# An antibody Fv against a ParE-like toxin

The target was the ParE-like toxin of a Cupriavidus toxin/antitoxin system.

Target sequence: MKLLWTPQALKQRIAIRSFIAQHDPIAAVRMERRLNEAAARLLHFPELGTASRCTGAREYVAHEHYRLIYEFNEGVIWIIGIAHTSRRSL

Starting Fv, numbered sequentially along each chain: VH: QVQLQQPGAELVKPGASVKLSCKASGYTFTSYLMNWVKQRPGQGLEWIGNIIPGSGETHYNEKFKNKATLTVDTSSSTAYMQLSSLTSDDSAVYYCANLRSSSAYWGQGTLVTVSA VL: DIVMTQAAPSVPVTPGESVSISCRSSKSLVDLSGNILLYWFLQRPGQSPQLLIYRGSNRGSGVPDRFSGSGSGTAFTLRISRVEAEDVGVYYCLQVLSFPHTFGAGTKLELK

Here is the predicted structure of the unmutated complex.
């Protein structure tokens, strides 16, 4: 089993870290740690995220403000995006 | 139907090593982790560690880090645990288990007896 | 390490009675998504463990509805209504929130 980040998801990850670091570099490091911990848990429980009935995508809360958007097929987890909780939950 | 097949018993001498097998069927072997669990006679369950198929990445309970070595052969859908430097304390039933977010499957266990 | 405590090593029961088995964790087992990362297993004499409850309160496939799991944070209960003879065995809780994964010591359900 593998966990991979799409180019789009990597771009989002870098942008989020850069945005946070402009205001609080310590918070940016903590957010990266939270994302790594969430990805590690998905490697152990790939179906733990909430599935969409309309797509194959799943969501897993990684941070109080961010969710990982991912797909799980045939032993591969693709992180396809990172969604902001308040922008998505409205 | 998910099945985890383990040999029933192994008789081994003190100081030797043994390699226990767990053959998986009924699911895509590389999609889920394999866990290993120890149970001494009349005792409770202890988690030994797990292995991610495909990458071979492992996590060990520190208690077993120098005792157990977990490997996989993805071509045969088989997980292995090697126990080294066997003593009477290693005499136990050893289970493989597939633990998922909404299900769990156990092998029947292998009884390891360490006897001179 | 997260310590899992099952305070009662055994519980005597008469068939037809209801019983509760307790498990406590030294740390909350709830992830940020609200999942309770706790299992309950039954090990009948001479058998491997079998799943009863996953994620704190969900029955495994084929598990009778007389088994129910409940609890929050650090305190968890397995309830067995109308106990049957085949329910005899040792009940274990397991946390999978963090490494190492840890079992409770087990609670043996015995017929009176």
């Amino acid at each position: 089993m593998k966990l991979l980040w799409t180019p789009q998801a990597l771009k989002q990850r870098i942008a989020i870290r850069s945005f946070i670091a402009q205001h609080d570099p310590i918070a940016a490091v903590r957010m990266e740690r939270r994302l790594n911990e969430a990805a590690a848990r998905l490697l152990h429980f790939p179906e733990l995220g909430t599935a969409s009935r309309c797509t194959g995508a799943r969501e897993y809360v990684a941070h109080e403000h961010y969710r990982l958007i991912y797909e799980f097929n045939e032993g591969v987890i693709w992180i396809i995006g990172i969604a902001h909780t308040s922008r998505r939950s409205l | 139907q998910v099945q985890l097949q383990q040999p029933g018993a192994e008789l081994v001498k003190p100081g030797a090593s043994v390699k226990l097998s767990c053959k998986a069927s009924g699911y895509t072997f590389t999609s889920y982790l394999m866990n290993w669990v120890k149970q001494r006679p009349g005792q409770g369950l202890e988690w030994i560690g797990n292995i991610i198929p495909g990458s071979g990445e492992t996590h060990y309970n520190e208690k077993f880090k120098n005792k157990a070595t977990l490997t996989v052969d993805t071509s045969s859908s088989t997980a292995y645990m090697q126990l080294s430097s066997l003593t009477s304390d290693d005499s136990a039933v050893y289970y493989c288990a597939n633990l998922r977010s909404s299900s769990a499957y156990w092998g029947q266990g292998t009884l390891v007896t360490v006897s001179a | 390490d997260i310590v899992m405590t099952q305070a009662a090593p055994s519980v005597p029961v008469t068939p037809g009675e209801s019983v509760s088995i307790s498990c406590r964790s030294s740390k909350s087992l709830v992830d940020l998504s609200g999942n309770i990362l706790l299992y309950w297993f039954l090990q009948r004499p001479g058998q491997s463990p079998q799943l009863l409850i996953y994620r704190g309160s969900n029955r495994g496939s084929g598990v009778p509805d007389r088994f129910s799991g409940s609890g929050s944070g650090t305190a968890f209960t397995l309830r067995i209504s109308r106990v049957e003879a085949e329910d005899v065995g040792v009940y274990y809780c397991l946390q999978v929130l963090s490494f190492p994964h840890t079992f409770g010591a087990g609670t043996k359900l015995e017929l009176k």

All structures and changes in binding were computed predictions, not measurements.

Trial 1. With light-chain p.Phe99Thr, predicted affinity rose above that of the starting design. Threonine rested against target His44, as phenylalanine had, and heavy-chain Asn50 gained a hydrogen bond to that histidine. The smaller CDR-L3 side chain may have given the imidazole room to reach a polar partner. The mutation was carried forward.

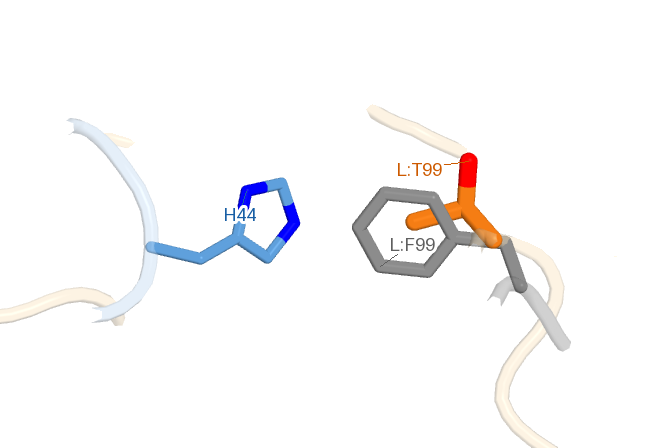
Light-chain p.Phe99Thr beside target His44, with the old side chain gray, the new one orange and the target blue. In every panel, a dashed line is a polar contact in that particular model; the description keeps to bonds found in a majority of the models.

Trial 2. Heavy-chain p.Leu99Ser was paired with light-chain p.Ser33Asn, and predicted affinity fell far below that of the best design so far. The leucine had only grazed target His44 and Phe45, whereas the CDR-L1 serine had lain against target Tyr60 and Val61, hydrogen-bonding to the latter's backbone. No reliable complex emerged to explain the fall, and the pair was dropped.

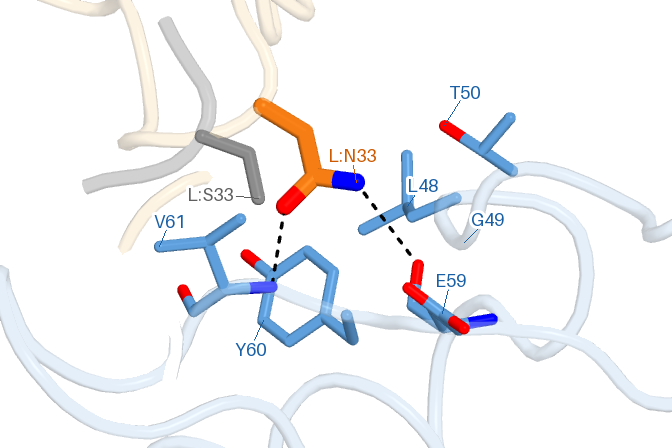
Light-chain p.Ser33Asn near target Tyr60 and Val61.

Trial 3. After light-chain p.Ser33Gly and p.His101Leu, predicted affinity fell steeply. Glycine removed the side chain lying along the target's Tyr60–Val61 strand and may have loosened the loop, while leucine replaced a polar ring at the fringe of target His44. The variant could not be placed with confidence and was discarded.

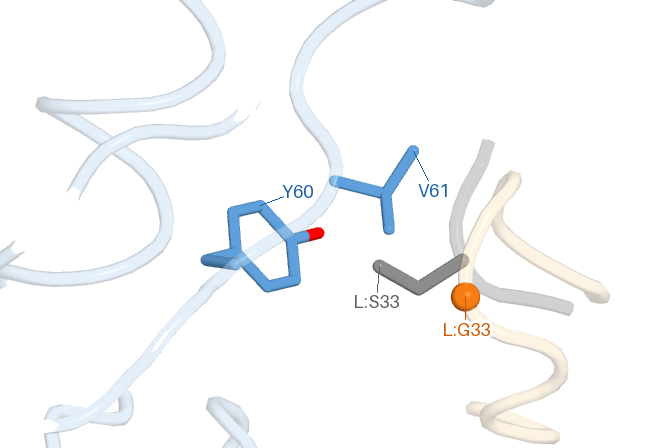
Light-chain p.Ser33Gly beside target Tyr60 and Val61.

Trial 4. Heavy-chain p.Tyr32Asn and light-chain p.Arg55Met brought a large fall in predicted affinity. The CDR-H1 tyrosine had covered target Pro46 and Glu47 and hydrogen-bonded to the glutamate, while the arginine had scarcely reached target Leu48. Loss of the ring was a plausible cause, although the new binding geometry was uncertain. Neither mutation was kept.

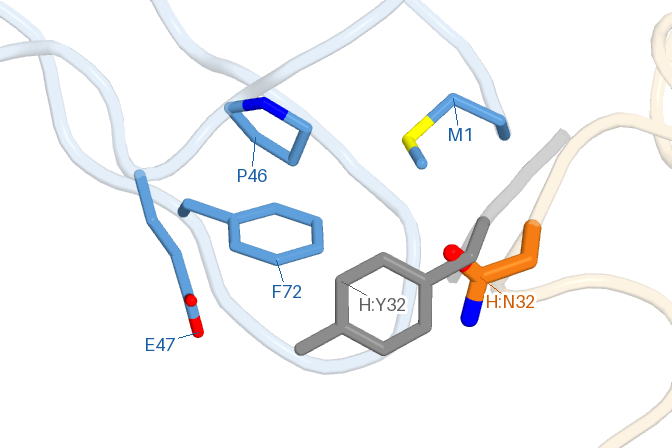
Heavy-chain p.Tyr32Asn near target Pro46, Glu47 and Phe72.

Trial 5. When heavy-chain p.Leu33Pro accompanied light-chain p.Ser33Asp, predicted affinity rose. Proline preserved the contact with target His44, and aspartate preserved both the packing against target Tyr60 and Val61 and the bond to the Val61 backbone. Elsewhere, heavy-chain Ser31 settled against target Phe72 and light-chain Leu97 against target Arg41, suggesting a closer overall fit. Both mutations were retained, though neither could be credited alone.

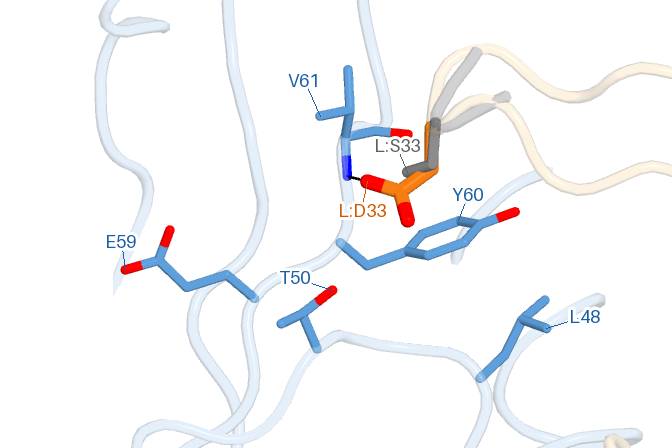
Light-chain p.Ser33Asp near target Glu59, Tyr60 and Val61.

Trial 6. Heavy-chain p.Tyr32Phe came with light-chain p.Leu32Gly, and predicted affinity fell. Phenylalanine contacted target Pro46, Glu47 and Phe72 but, lacking a hydroxyl, lost the hydrogen bond to Glu47. Glycine gave up most of the leucine's contact with target Val61 and His63. Heavy-chain Ser101 also lost its packing against target Phe45, as did light-chain Asn35 against target Leu48. A new salt bridge from heavy-chain Arg100 to target Glu47 apparently did not compensate, and the pair was set aside.

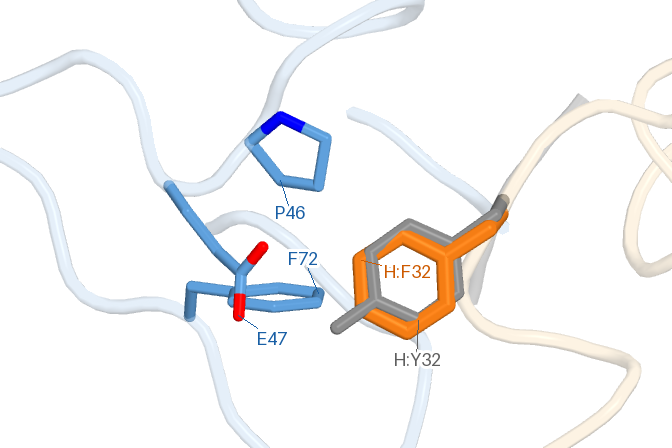
Heavy-chain p.Tyr32Phe beside target Pro46, Glu47 and Phe72.

Trial 7. With heavy-chain p.Arg100Val and light-chain p.Leu32Phe, predicted affinity fell sharply. Valine, like the CDR-H3 arginine, only brushed target Phe45. Phenylalanine kept the leucine's contacts with target Val61 and His63 and added Ala62 and Glu64. These contacts did not explain the fall, and the best design so far stood.

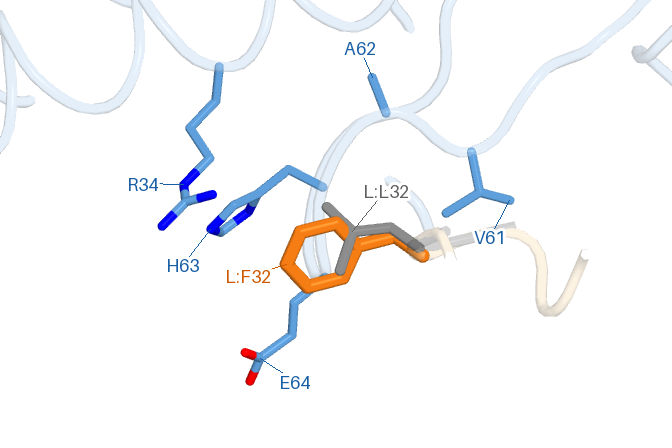
Light-chain p.Leu32Phe near target Val61, Ala62, His63 and Glu64.

Trial 8. Heavy-chain p.Arg100Leu was combined with light-chain p.Val96Thr; predicted affinity fell a long way, and no dependable binding mode was found. The valine had leaned on target Phe45, a nonpolar surface probably less suited to threonine's hydroxyl. The arginine had hardly met that ring, but its removal in two poor variants hinted that its charge or its role in loop shape mattered. Both mutations were dropped.

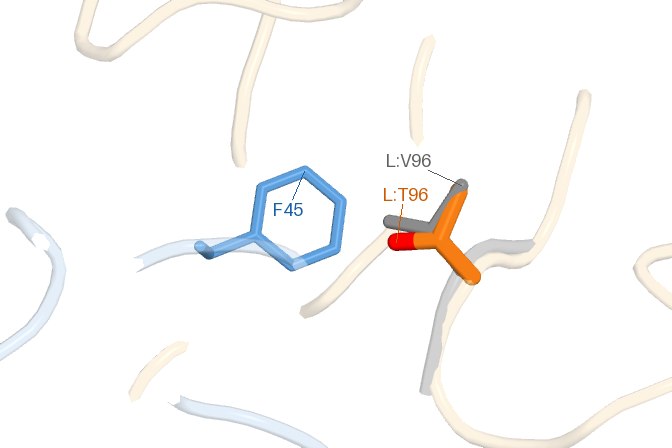
Light-chain p.Val96Thr beside target Phe45, superimposed on the earlier design's pose.

Trial 9. Heavy-chain p.Thr30Ile and p.Gly54Leu left predicted affinity about level. Isoleucine met target Glu74, but the threonine's backbone hydrogen bond to target Met1 was lost. Leucine reached target Lys2 and Gly75, where glycine had only skimmed Met1. The added packing may have offset the lost bond, and neither mutation was adopted.

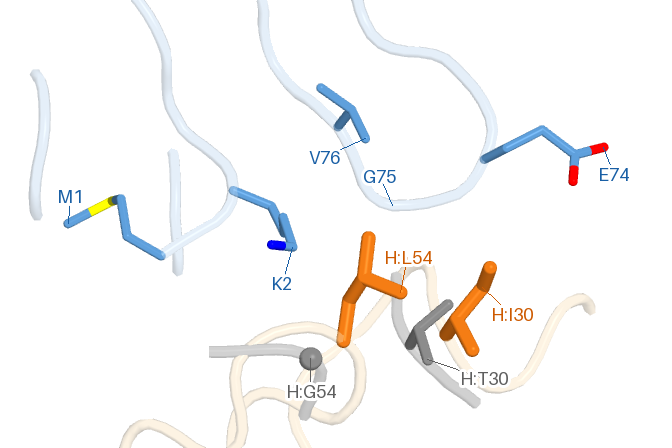
Heavy-chain p.Thr30Ile and p.Gly54Leu near target Met1, Lys2, Glu74 and Gly75.

Trial 10. After heavy-chain p.Pro53Met and light-chain p.Leu97Phe, predicted affinity rose. In CDR-H2, methionine maintained the backbone-to-backbone hydrogen bond with target Met1. In CDR-L3, phenylalanine lay against target Arg41 and bonded to it through the backbone, as leucine had. Aromatic rings can attract arginine's positive group, but the unchanged contacts left the cause open. Both mutations joined the best design so far.

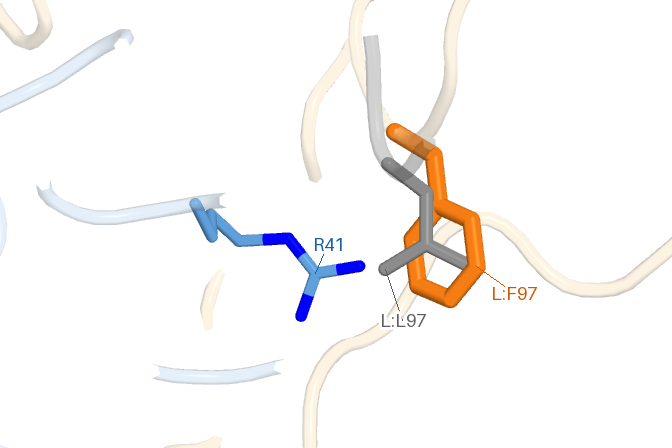
Light-chain p.Leu97Phe beside target Arg41.

Trial 11. With light-chain p.Phe97Asp alone, predicted affinity held roughly steady. The backbone hydrogen bond to target Arg41 persisted, and a salt bridge replaced the ring's packing. This arginine seemed about equally well served by an opposite charge or a broad aromatic face. Phenylalanine stayed.

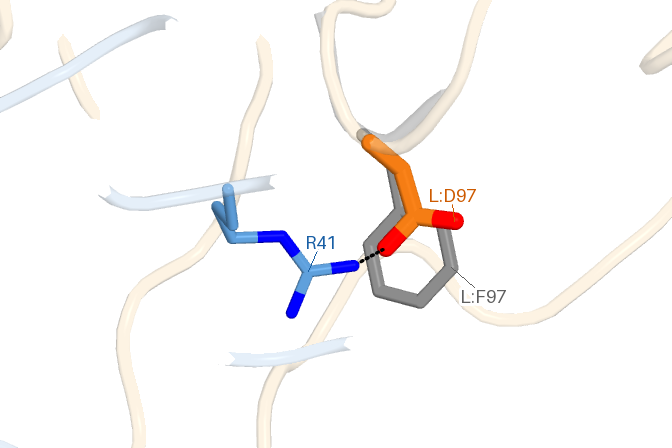
Light-chain p.Phe97Asp beside target Arg41.

Trial 12. Heavy-chain p.Ser31Gly and light-chain p.Thr99Val made little difference to predicted affinity. Glycine lost the serine's packing against target Phe72 and its hydrogen bond to the backbone of target Gly75. Valine, similar in shape to threonine, still met target His44. Either both hydroxyls were dispensable or opposing effects cancelled. Neither mutation was carried forward.

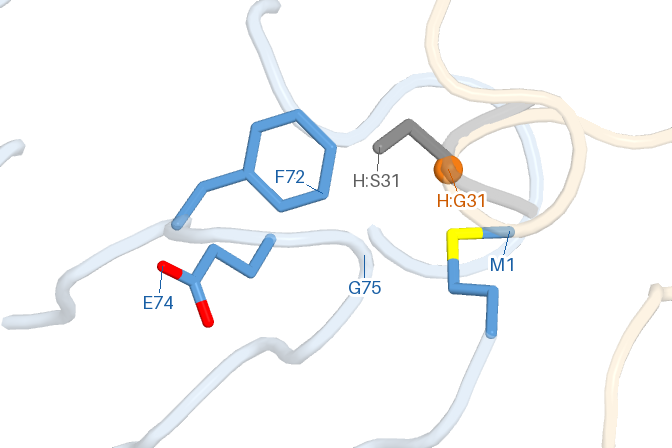
Heavy-chain p.Ser31Gly near target Phe72 and Gly75.

Trial 13. When heavy-chain p.Tyr32Lys accompanied heavy-chain p.Ile52Lys, predicted affinity fell greatly. The tyrosine had spanned target Pro46, Glu47 and Phe72, with a hydrogen bond to Glu47, and the isoleucine had rested on target Met1. Flexible, charged lysines were probably poor substitutes, even with a glutamate nearby. The variant yielded no trustworthy complex and was discarded.

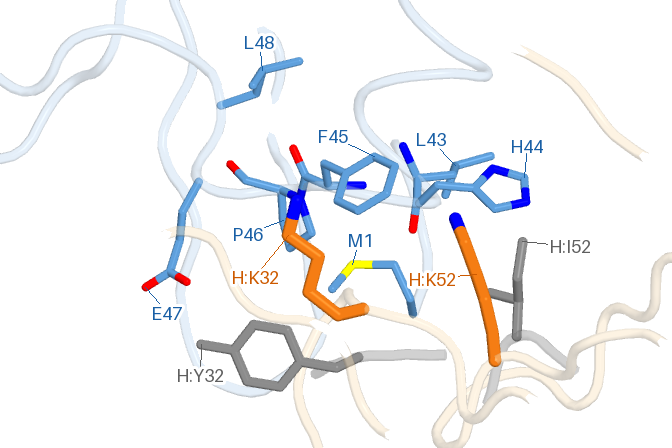
Heavy-chain p.Tyr32Lys and p.Ile52Lys near target Met1, Pro46 and Glu47, superimposed on the earlier design's pose.

Trial 14. Heavy-chain p.Pro33Asp and light-chain p.Leu32Met brought a fall in predicted affinity. Around target His44, a hydrogen bond from aspartate replaced proline's packing, heavy-chain Ile52 gained contact and light-chain Thr99 lost it. Methionine spread from target Val61 to Glu64, whereas the leucine had by then leaned only on His63. Either the rearrangement at His44 or the longer side chain could have been costly, and both mutations were dropped.

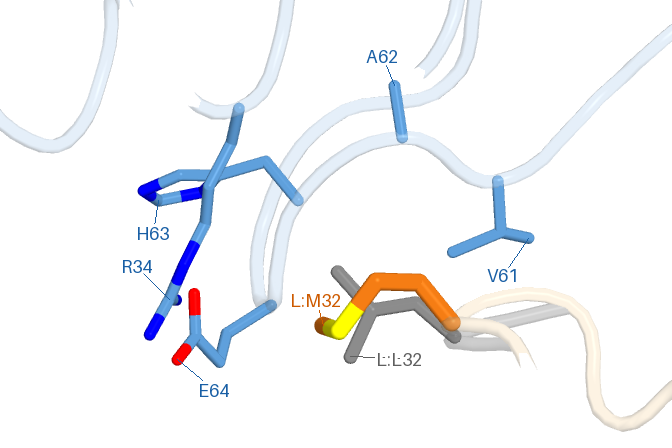
Light-chain p.Leu32Met near target Val61, Ala62, His63 and Glu64.

Trial 15. Heavy-chain p.Thr28Trp was paired with light-chain p.Leu37Tyr, and predicted affinity fell steeply. The threonine had been peripheral, just reaching target Glu74, while the leucine had fitted against target Arg41 and Leu48. Tyrosine may have crowded that space, but without a reliable model of the complex, tryptophan could not be ruled out. Neither was kept.

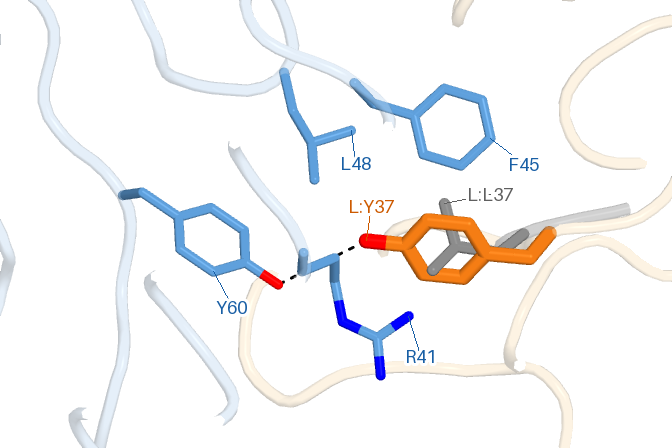
Light-chain p.Leu37Tyr near target Arg41, Phe45, Leu48 and Tyr60.

The best design overall came from trial 10, with predicted affinity far above the start and a confidently modelled interface. It carried heavy-chain p.Leu33Pro and p.Pro53Met, and light-chain p.Ser33Asp, p.Leu97Phe and p.Phe99Thr.

Final Fv: VH: QVQLQQPGAELVKPGASVKLSCKASGYTFTSYPMNWVKQRPGQGLEWIGNIIMGSGETHYNEKFKNKATLTVDTSSSTAYMQLSSLTSDDSAVYYCANLRSSSAYWGQGTLVTVSA VL: DIVMTQAAPSVPVTPGESVSISCRSSKSLVDLDGNILLYWFLQRPGQSPQLLIYRGSNRGSGVPDRFSGSGSGTAFTLRISRVEAEDVGVYYCLQVFSTPHTFGAGTKLELK

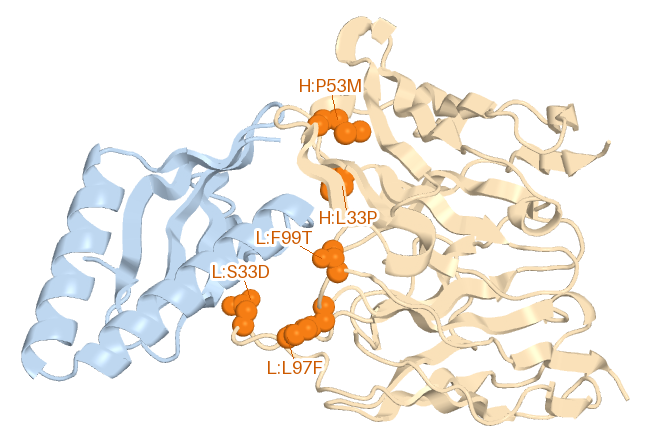
The final complex, with the target pale blue, the binder pale orange and the side chains that differed from the start as orange spheres.

Around target His44, the predictions favored compact side chains: threonine, or perhaps valine, at light-chain 99 and proline at heavy-chain 33, with heavy-chain Asn50 supplying a hydrogen bond. They favored heavy-chain Tyr32, offering both ring and hydroxyl, at target Pro46 and Glu47, and either phenylalanine or aspartate at light-chain 97 for target Arg41. Light-chain Asp31 and Asp33 held the target's Tyr60–Val61 strand through packing and hydrogen bonds. Aliphatic residues covered other patches, with heavy-chain Ile52 on target Met1, and light-chain Leu32, Leu37 and Val96 on target His63, Leu48 and Phe45, respectively. The changes to avoid, all inferred from paired mutations, included replacing heavy-chain Tyr32 or Arg100, putting asparagine or glycine at light-chain 33, and altering the size or polarity of those aliphatic residues.